# An antibody Fv against a bacterial DUF503 protein

We begin with an antibody Fv whose VH and VL loops sit across a helical stretch of a bacterial DUF503 domain-containing protein. All structures here are computed, and computation, not measurement, also decides whether a change helps binding, hurts it or leaves it alone.

The target: MKVGLLRVALHVPASGSLKHKRRYLQSLKQRIRGKFNVSVAEVGSQDLWQRIDLGVAMVGGDAAYIDQVFTEVVKVIGRQADVDVLEEAREFL

The starting design: VH: QVQLQQSGAELMKPGASVKISCKATGYTFTDYYMEWVKQRPGHGLEWIGEIDPEEDETHYNEKFKGKATFTADKSSNTAYMQLSSLTSEDSAVYYCARDDGELLPSMDYWGQGTSVTVSS VL: DIKMTQSPSSMYASLGERVTITCKASQDILDLLNWFQQKPGKSPKTLIYRADKLMDGVPSRFSGSGSGQDYSLTISSLEYEDMGIYYCLQGITSPETFGSGTKLEIK

The predicted pose of the binder on its target:
Amino acid sequence: MKVGLLRVALHVPASGSLKHKRRYLQSLKQRIRGKFNVSVAEVGSQDLWQRIDLGVAMVGGDAAYIDQVFTEVVKVIGRQADVDVLEEAREFL
Amino acid sequence: QVQLQQSGAELMKPGASVKISCKATGYTFTDYYMEWVKQRPGHGLEWIGEIDPEEDETHYNEKFKGKATFTADKSSNTAYMQLSSLTSEDSAVYYCARDDGELLPSMDYWGQGTSVTVSS
Amino acid sequence: DIKMTQSPSSMYASLGERVTITCKASQDILDLLNWFQQKPGKSPKTLIYRADKLMDGVPSRFSGSGSGQDYSLTISSLEYEDMGIYYCLQGITSPETFGSGTKLEIK
Repeated sequence: MKVGLLRVALHVPASGSLKHKRRYLQSLKQRIRGKFNVSVAEVGSQDLWQRIDLGVAMVGGDAAYIDQVFTEVVKVIGRQADVDVLEEAREFL
Repeated sequence: QVQLQQSGAELMKPGASVKISCKATGYTFTDYYMEWVKQRPGHGLEWIGEIDPEEDETHYNEKFKGKATFTADKSSNTAYMQLSSLTSEDSAVYYCARDDGELLPSMDYWGQGTSVTVSS
Repeated sequence: DIKMTQSPSSMYASLGERVTITCKASQDILDLLNWFQQKPGKSPKTLIYRADKLMDGVPSRFSGSGSGQDYSLTISSLEYEDMGIYYCLQGITSPETFGSGTKLEIK
């Protein structure tokens, strides 16, 4: 059994307010959950309206497969027009 | 039952200011944003901006900064929008609408609208 | 600013006809798309939220679909009371922006 952890820090310049940041975050999480069998949550920077710290976790039998899924998750995030990925980190347990 | 009751129609001269009220009943006023929307015939709907009555925090569409000013009175459960330096382009129907700020229905209840007419 | 391109701008349809109205966003709005109906002399009324979720009390002949940038509102069998102007709205980013509207008339 392997556990993968992905942390992504995002800049969201188009949100304009904490309300719109919250909507953007919740909608992005739903998009990711709809495409991938992963757990996703905001893990920091909840009070900053231009930054999202996103955490993604996955359980599986093969760390290489989990890493491929995380690559696809990052691609989904990177396709968003107004989002810049500031930091990305992966960890396998 | 949620209701948003707006103040009555206004006939105004160019250069004046007007203050539109939106009284909320049937819900906890401070739990919801109040949105303001402009409607001109032939121009559809435009979002002006919003106020969080609990924090007294405002956010404006850049197009309306300097034109519109939002306030809220928690004691009377009433939101206000002031329009300054009126021109003919400000002639419109103005709506208030509430929004919980989540993924649930945005603008689920609307006021009846306030007609503002700016004449020369 | 996210541009919402709504079509058609107006249409005539017969009672009982299936009607489809579309709304295209200039970028992915993560399915946060609302549909409103405005009857003459009335304020807007929310029909559908988050692309495909029906508000309580809205007839089941209304449905919403779409994802990403492309969204549709469908009336499965048009009734006389469905006349009015229909608007889409994105609320994902500021400024929130409406489509230009679709006027639906019965011939």

Numbering runs sequentially along each chain, not by an antibody scheme. Binder residues are marked VH or VL; unmarked residues are the target's.

Look first at the target's positive charges. Lys19 forms salt bridges with VH Glu35, VH Glu50, VH Asp99 and VL Glu96, and the last two also reach Arg23. Farther along the helix, Arg31 pairs with VL Asp28 and VL Asp31, while VL Leu30 and VL Ile92 lie against Tyr24. Each new design is compared with its parent, the best design so far.

## VH Asp99Gln + VL Leu30Tyr

VH Asp99 bridges Lys19 and Arg23, and VL Leu30 rests against Tyr24, Ser27, Leu28 and Arg31. We neutralize the first and enlarge the second.

The modelled interaction gets much weaker, and we keep the parent. No reliable pose emerges, so we cannot inspect new contacts. Glutamine lacks the charge for a salt bridge, and tyrosine may crowd the helix, but either change could be responsible.

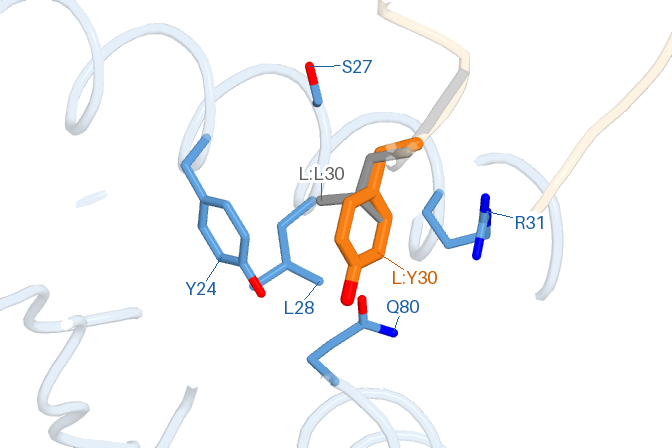
VL Leu30Tyr, laid onto the parent's pose near Tyr24, Ser27, Leu28 and Arg31, with the old side chain gray, the new one orange and target residues blue. These views use one predicted model apiece and draw its polar contacts as dashes; some don't hold up in repeat predictions, and the text doesn't count them.

## VH Gly101Asp

In CDR-H3, VH Gly101 only grazes Lys19, Arg22 and Arg23. Here it gains an acidic side chain.

Predicted affinity rises, and this design becomes the parent. The aspartate lies against Lys19 and forms a salt bridge with Arg22, which VH Glu102 gives up, along with its backbone hydrogen bond to Arg23. New hydrogen bonds join the VH Asp100 backbone to Arg23 and VL Arg50 to Ser27. An extra carboxylate probably suits this basic patch, though the rearranged contacts may contribute too.

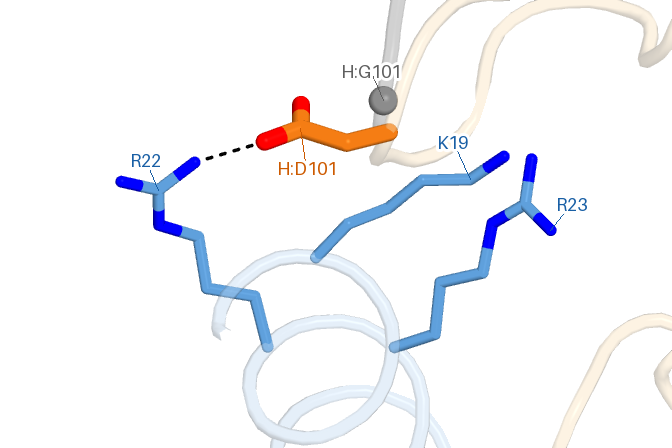
VH Gly101Asp beside Lys19, Arg22 and Arg23.

## VH Glu35Phe + VL Leu30Ile

VH Glu35 is one of the acids around Lys19. VL Leu30 keeps its place on the helix and, in this parent, also touches Gln80.

Together these changes are predicted to weaken binding sharply, and we drop them. Again the pose is too uncertain to read. Phenylalanine puts a bulky, uncharged ring where lysine had a partner, and isoleucine branches closer to the backbone than leucine, so it may fit differently. We cannot divide the blame.

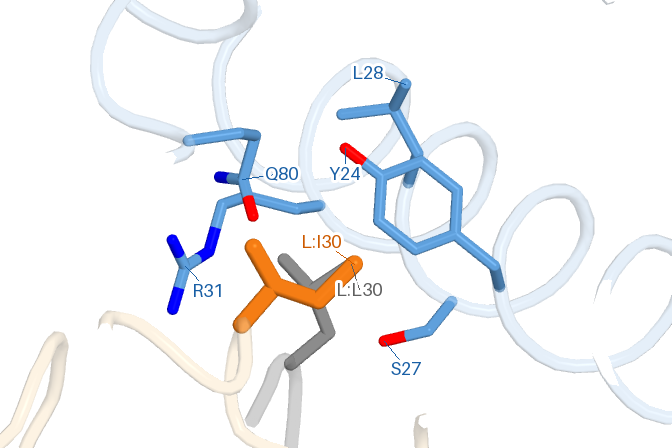
VL Leu30Ile with Tyr24, Ser27, Leu28, Arg31 and Gln80.

## VH Leu104His + VH Pro105Tyr

Back in CDR-H3, neither VH Leu104 nor VH Pro105 makes lasting contact with the target.

The pair is predicted to boost binding, so we carry both forward. VH His104 still has no steady partner, but VH Tyr105 lies against Arg23 and Gln26. VH Asp101 gains a salt bridge to Arg23, while the hydrogen bonds just acquired by VH Asp100 and VL Arg50 disappear. An aromatic ring is a natural neighbor for arginine, and removing proline may let the loop settle differently. The histidine could also help indirectly.

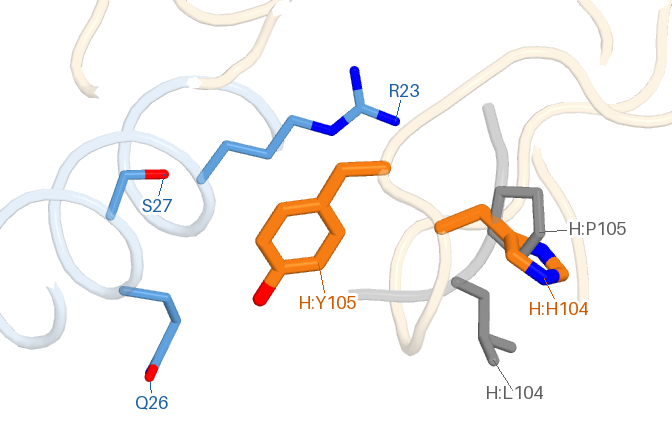
VH Leu104His + VH Pro105Tyr near Arg23, Gln26 and Ser27, with the old binder laid onto the new pose.

## VL Asp28Leu

Now to CDR-L1, where VL Asp28 forms a salt bridge with Arg31 and a hydrogen bond with Gln80.

With leucine here, predicted affinity falls steeply, and the parent stays. The new side chain touches Arg79 and Gln80 but can make neither polar bond. Nonpolar contact seems a poor exchange for a carboxylate in such polar surroundings.

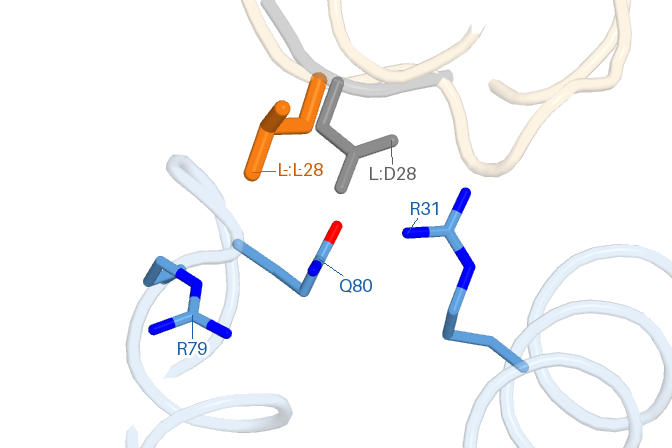
VL Asp28Leu among Arg31, Arg79 and Gln80.

## VL Leu32Val + VL Lys53Asn

VL Leu32 leans on Arg23, while VL Lys53, in CDR-L2, has no consistent contact.

The modelled interaction gets stronger, giving us a new parent. The valine merely brushes Arg23 and Ser27, and the asparagine finds no steady partner. VH Glu50 gains a hydrogen bond to Ser17, but VH Asp101 lets go of Arg22 and VH Tyr105 of Gln26. These contacts do not readily explain the gain. Perhaps valine leaves Arg23 more room, or losing a positive charge eases repulsion from a basic target.

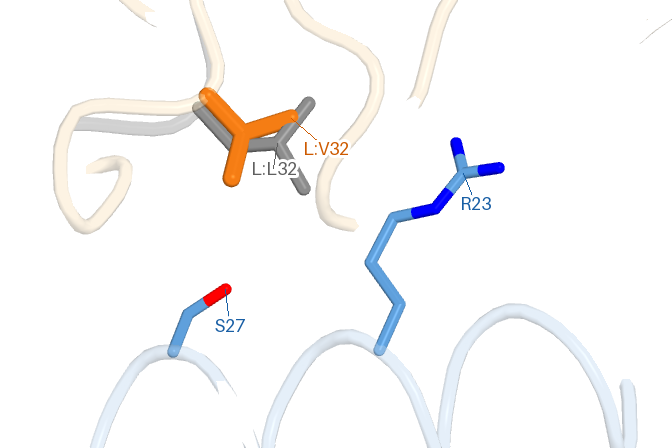
VL Leu32Val beside Arg23 and Ser27.

## VL Asp28Ile

In the new parent, VL Asp28 still bonds to Arg31 and Gln80. This time it becomes isoleucine.

Predicted affinity decreases greatly, so the aspartate remains. Isoleucine touches only Arg79, and the losses spread: VL Asp31 parts from Arg31, and hydrogen bonds break between VL Gln27 and Asp82 and between VH Glu50 and Ser17. Gains by VH His59 at Gly16 and VH Asp101 at Arg22 do not compensate. Leucine and isoleucine fare alike, which suggests that the missing carboxylate matters more than the replacement's shape.

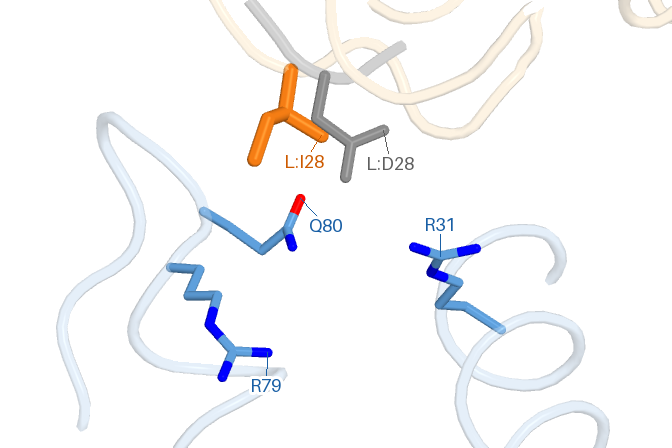
VL Asp28Ile among Arg31, Arg79 and Gln80.

## VL Gly91Ser + VL Thr93Lys

In CDR-L3, VL Gly91 hydrogen-bonds to Arg23 through its backbone, and VL Thr93 touches Tyr24.

Predicted binding is essentially unchanged, and we keep the parent. Serine preserves the backbone bond, lysine trades Tyr24 for a salt bridge with Asp82, and VH Glu50 loses its bond to Ser17. Are the changes each neutral, or do they cancel?

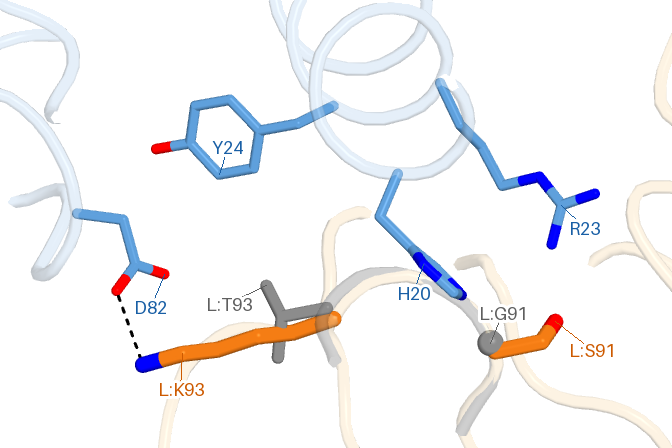
VL Gly91Ser + VL Thr93Lys with His20, Arg23, Tyr24 and Asp82.

## VL Gly91Ser

Take the serine alone, replacing the glycine whose backbone holds Arg23.

Predicted affinity holds steady, and the change is not adopted. The same hydrogen bond forms, presumably because it needs only the backbone and there is room for a small side chain.

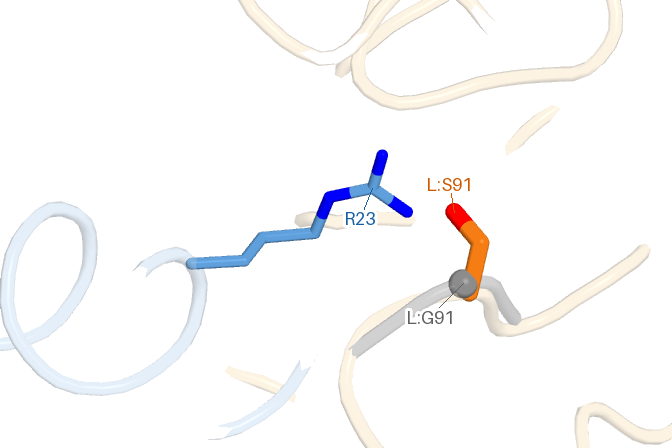
VL Gly91Ser next to Arg23.

## VL Thr93Lys

Now take the lysine alone, replacing the threonine that rests on Tyr24.

Here too the modelled interaction stays about the same, as does the parent. The salt bridge to Asp82 returns, but it may only repay the lost Tyr24 contact and the cost of immobilizing a flexible side chain. So each change looks neutral by itself.

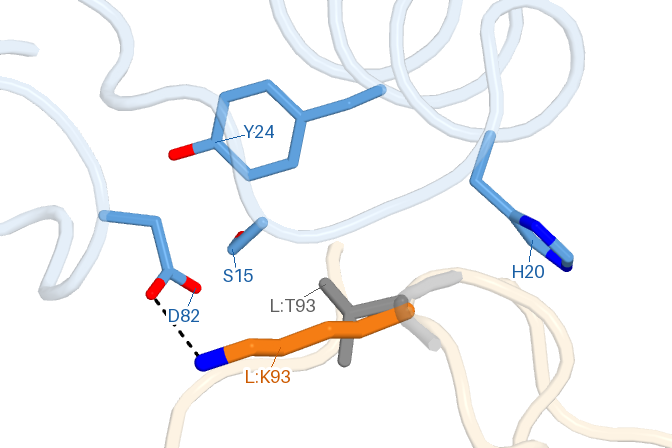
VL Thr93Lys with Ser15, His20, Tyr24 and Asp82.

## VH Tyr33Asp + VL Thr93Lys

VH Tyr33 lies against Lys19. We make it acidic and again replace VL Thr93 beside Tyr24.

Predicted affinity hardly moves, and neither change is kept. VL Lys93 pairs with Asp82 as before. VH Asp33 forms a salt bridge with Lys19, but VL Glu96 loses its own, and VH Glu50 no longer presses against that lysine. Lys19 seems to be exchanging partners, as though it already has enough acids.

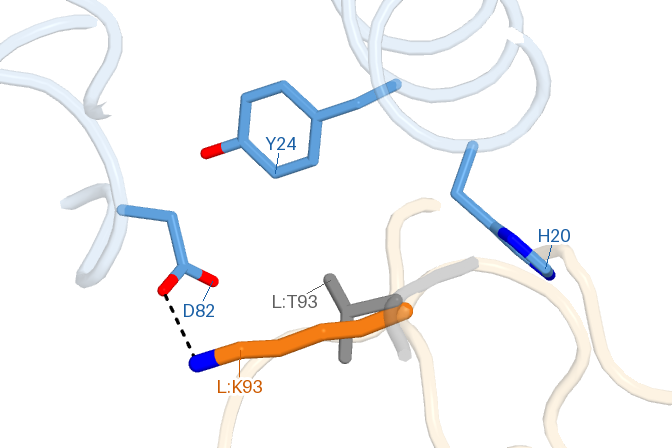
VL Thr93Lys with His20, Tyr24 and Asp82.

## VH Leu103Glu + VL Gly91Ser

VH Leu103 touched Gln26 at the start but has no steady contact in this parent. We change it together with VL Gly91, the backbone partner of Arg23.

The combination is predicted to leave binding much as it was, so the parent stands. The glutamate finds no partner, the serine keeps the backbone bond, and VH His59 picks up Gly16. Apparently, adding negative charge is not enough in itself; placement matters.

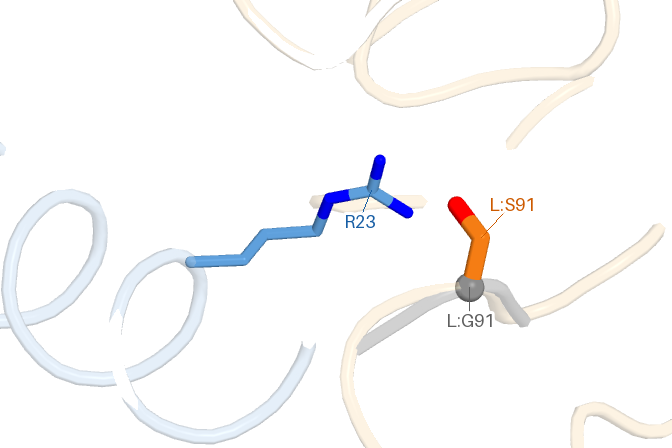
VL Gly91Ser next to Arg23.

## VH Asp100Glu + VH Tyr105Arg

VH Asp100 just skims Arg23, whereas VH Tyr105 sits against it.

This design is predicted to diminish binding, and we set it aside. The longer acid still only skims Arg23, and VH Arg105 makes no lasting contact. VH His104 and VL Val32 close in on Arg23 and VH Asp101 regains Arg22, while VH Glu50 loses Ser17. Replacing a ring with a positive charge beside arginine is a plausible cause, although the glutamate may share responsibility.

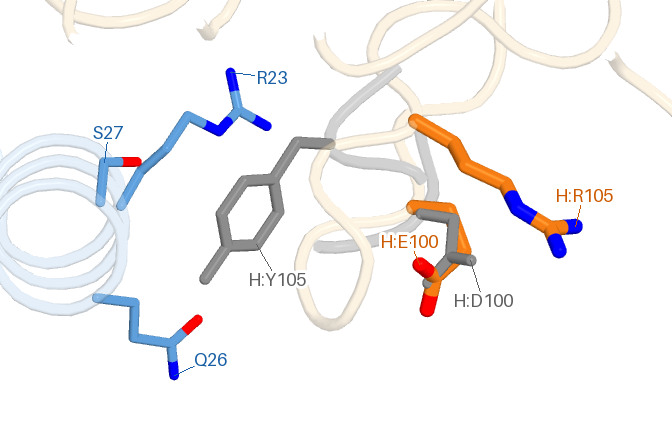
VH Asp100Glu + VH Tyr105Arg near Arg23, Gln26 and Ser27.

## VH Tyr33Trp + VL Val32Leu

We enlarge VH Tyr33, which flanks Lys19, and restore leucine at VL Val32, which lightly touches Arg23 and Ser27.

Predicted affinity falls, and the parent is retained. Tryptophan still contacts Lys19 and leucine leans on Arg23 again, but VL Glu96 loses its salt bridge to Lys19 and VH Glu50 its bond to Ser17. Either larger side chain might disturb the polar network.

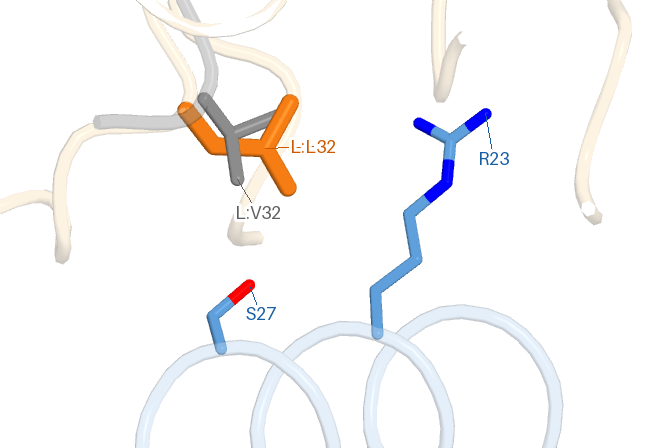
VL Val32Leu beside Arg23 and Ser27.

## VH Tyr105Leu + VL Val32Leu

Both changes border Arg23, which VH Tyr105 contacts firmly and VL Val32 faintly.

The modelled interaction gets weaker, and we keep neither. VH Leu105 loses steady contact, while VL Leu32 meets Arg23. VH His104 reaches Arg23 and Gln26, VH Asp101 regains Arg22, and VH Glu50 again loses Ser17. The pattern fits a preference for tyrosine at VH 105 and valine at VL 32, though neither position is ever changed alone.

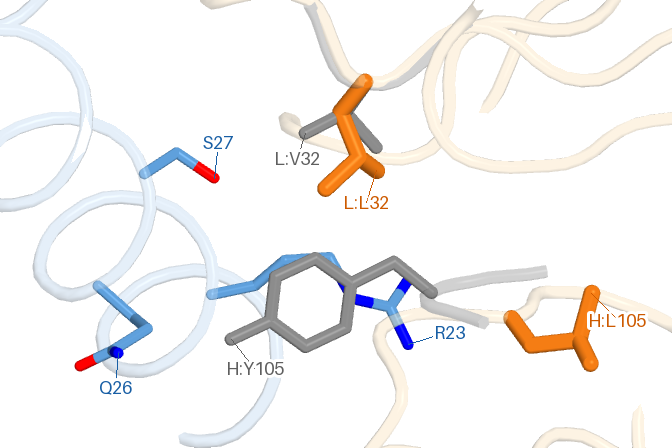
VH Tyr105Leu + VL Val32Leu near Arg23, Gln26 and Ser27.

## What this target wants

The best design carries VH Gly101Asp + VH Leu104His + VH Pro105Tyr + VL Leu32Val + VL Lys53Asn. Its predicted affinity is far above that of the start, and its interface is modelled with confidence.

Its sequence: VH: QVQLQQSGAELMKPGASVKISCKATGYTFTDYYMEWVKQRPGHGLEWIGEIDPEEDETHYNEKFKGKATFTADKSSNTAYMQLSSLTSEDSAVYYCARDDDELHYSMDYWGQGTSVTVSS VL: DIKMTQSPSSMYASLGERVTITCKASQDILDVLNWFQQKPGKSPKTLIYRADNLMDGVPSRFSGSGSGQDYSLTISSLEYEDMGIYYCLQGITSPETFGSGTKLEIK

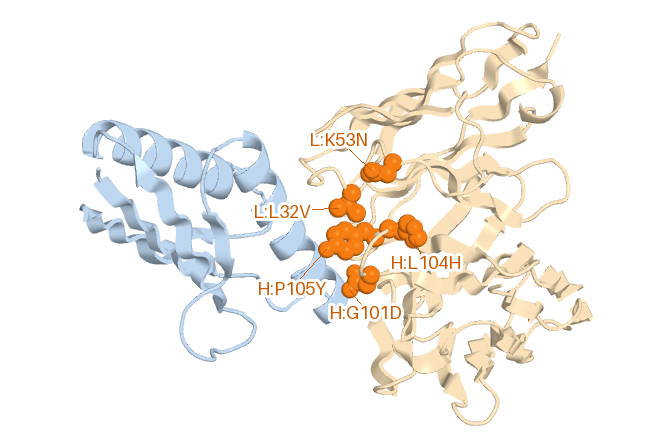
The final complex, with the target pale blue, the binder pale orange and side chains that differ from the start as orange spheres.

The predictions favor well-placed acids facing the target's basic helix. VH Glu35, VH Glu50, VH Asp99, VH Asp101 and VL Glu96 surround Lys19 and Arg23, while VL Asp28 and VL Asp31 hold Arg31. The evidence is most direct for VH Asp101 and VL Asp28, whose positions are changed on their own.

Around those charges, they favor keeping VL Leu30 and VL Ile92 against Tyr24 and, more tentatively, an aromatic ring at VH 105 and a compact side chain at VL 32. VL 91 tolerates serine and VL 93 lysine, without benefit.

They argue against nonpolar residues at VL 28 and, from paired changes, against removing the acids at VH 35 and VH 99. Extra acids that find no partner, or merely displace one, bring no predicted gain.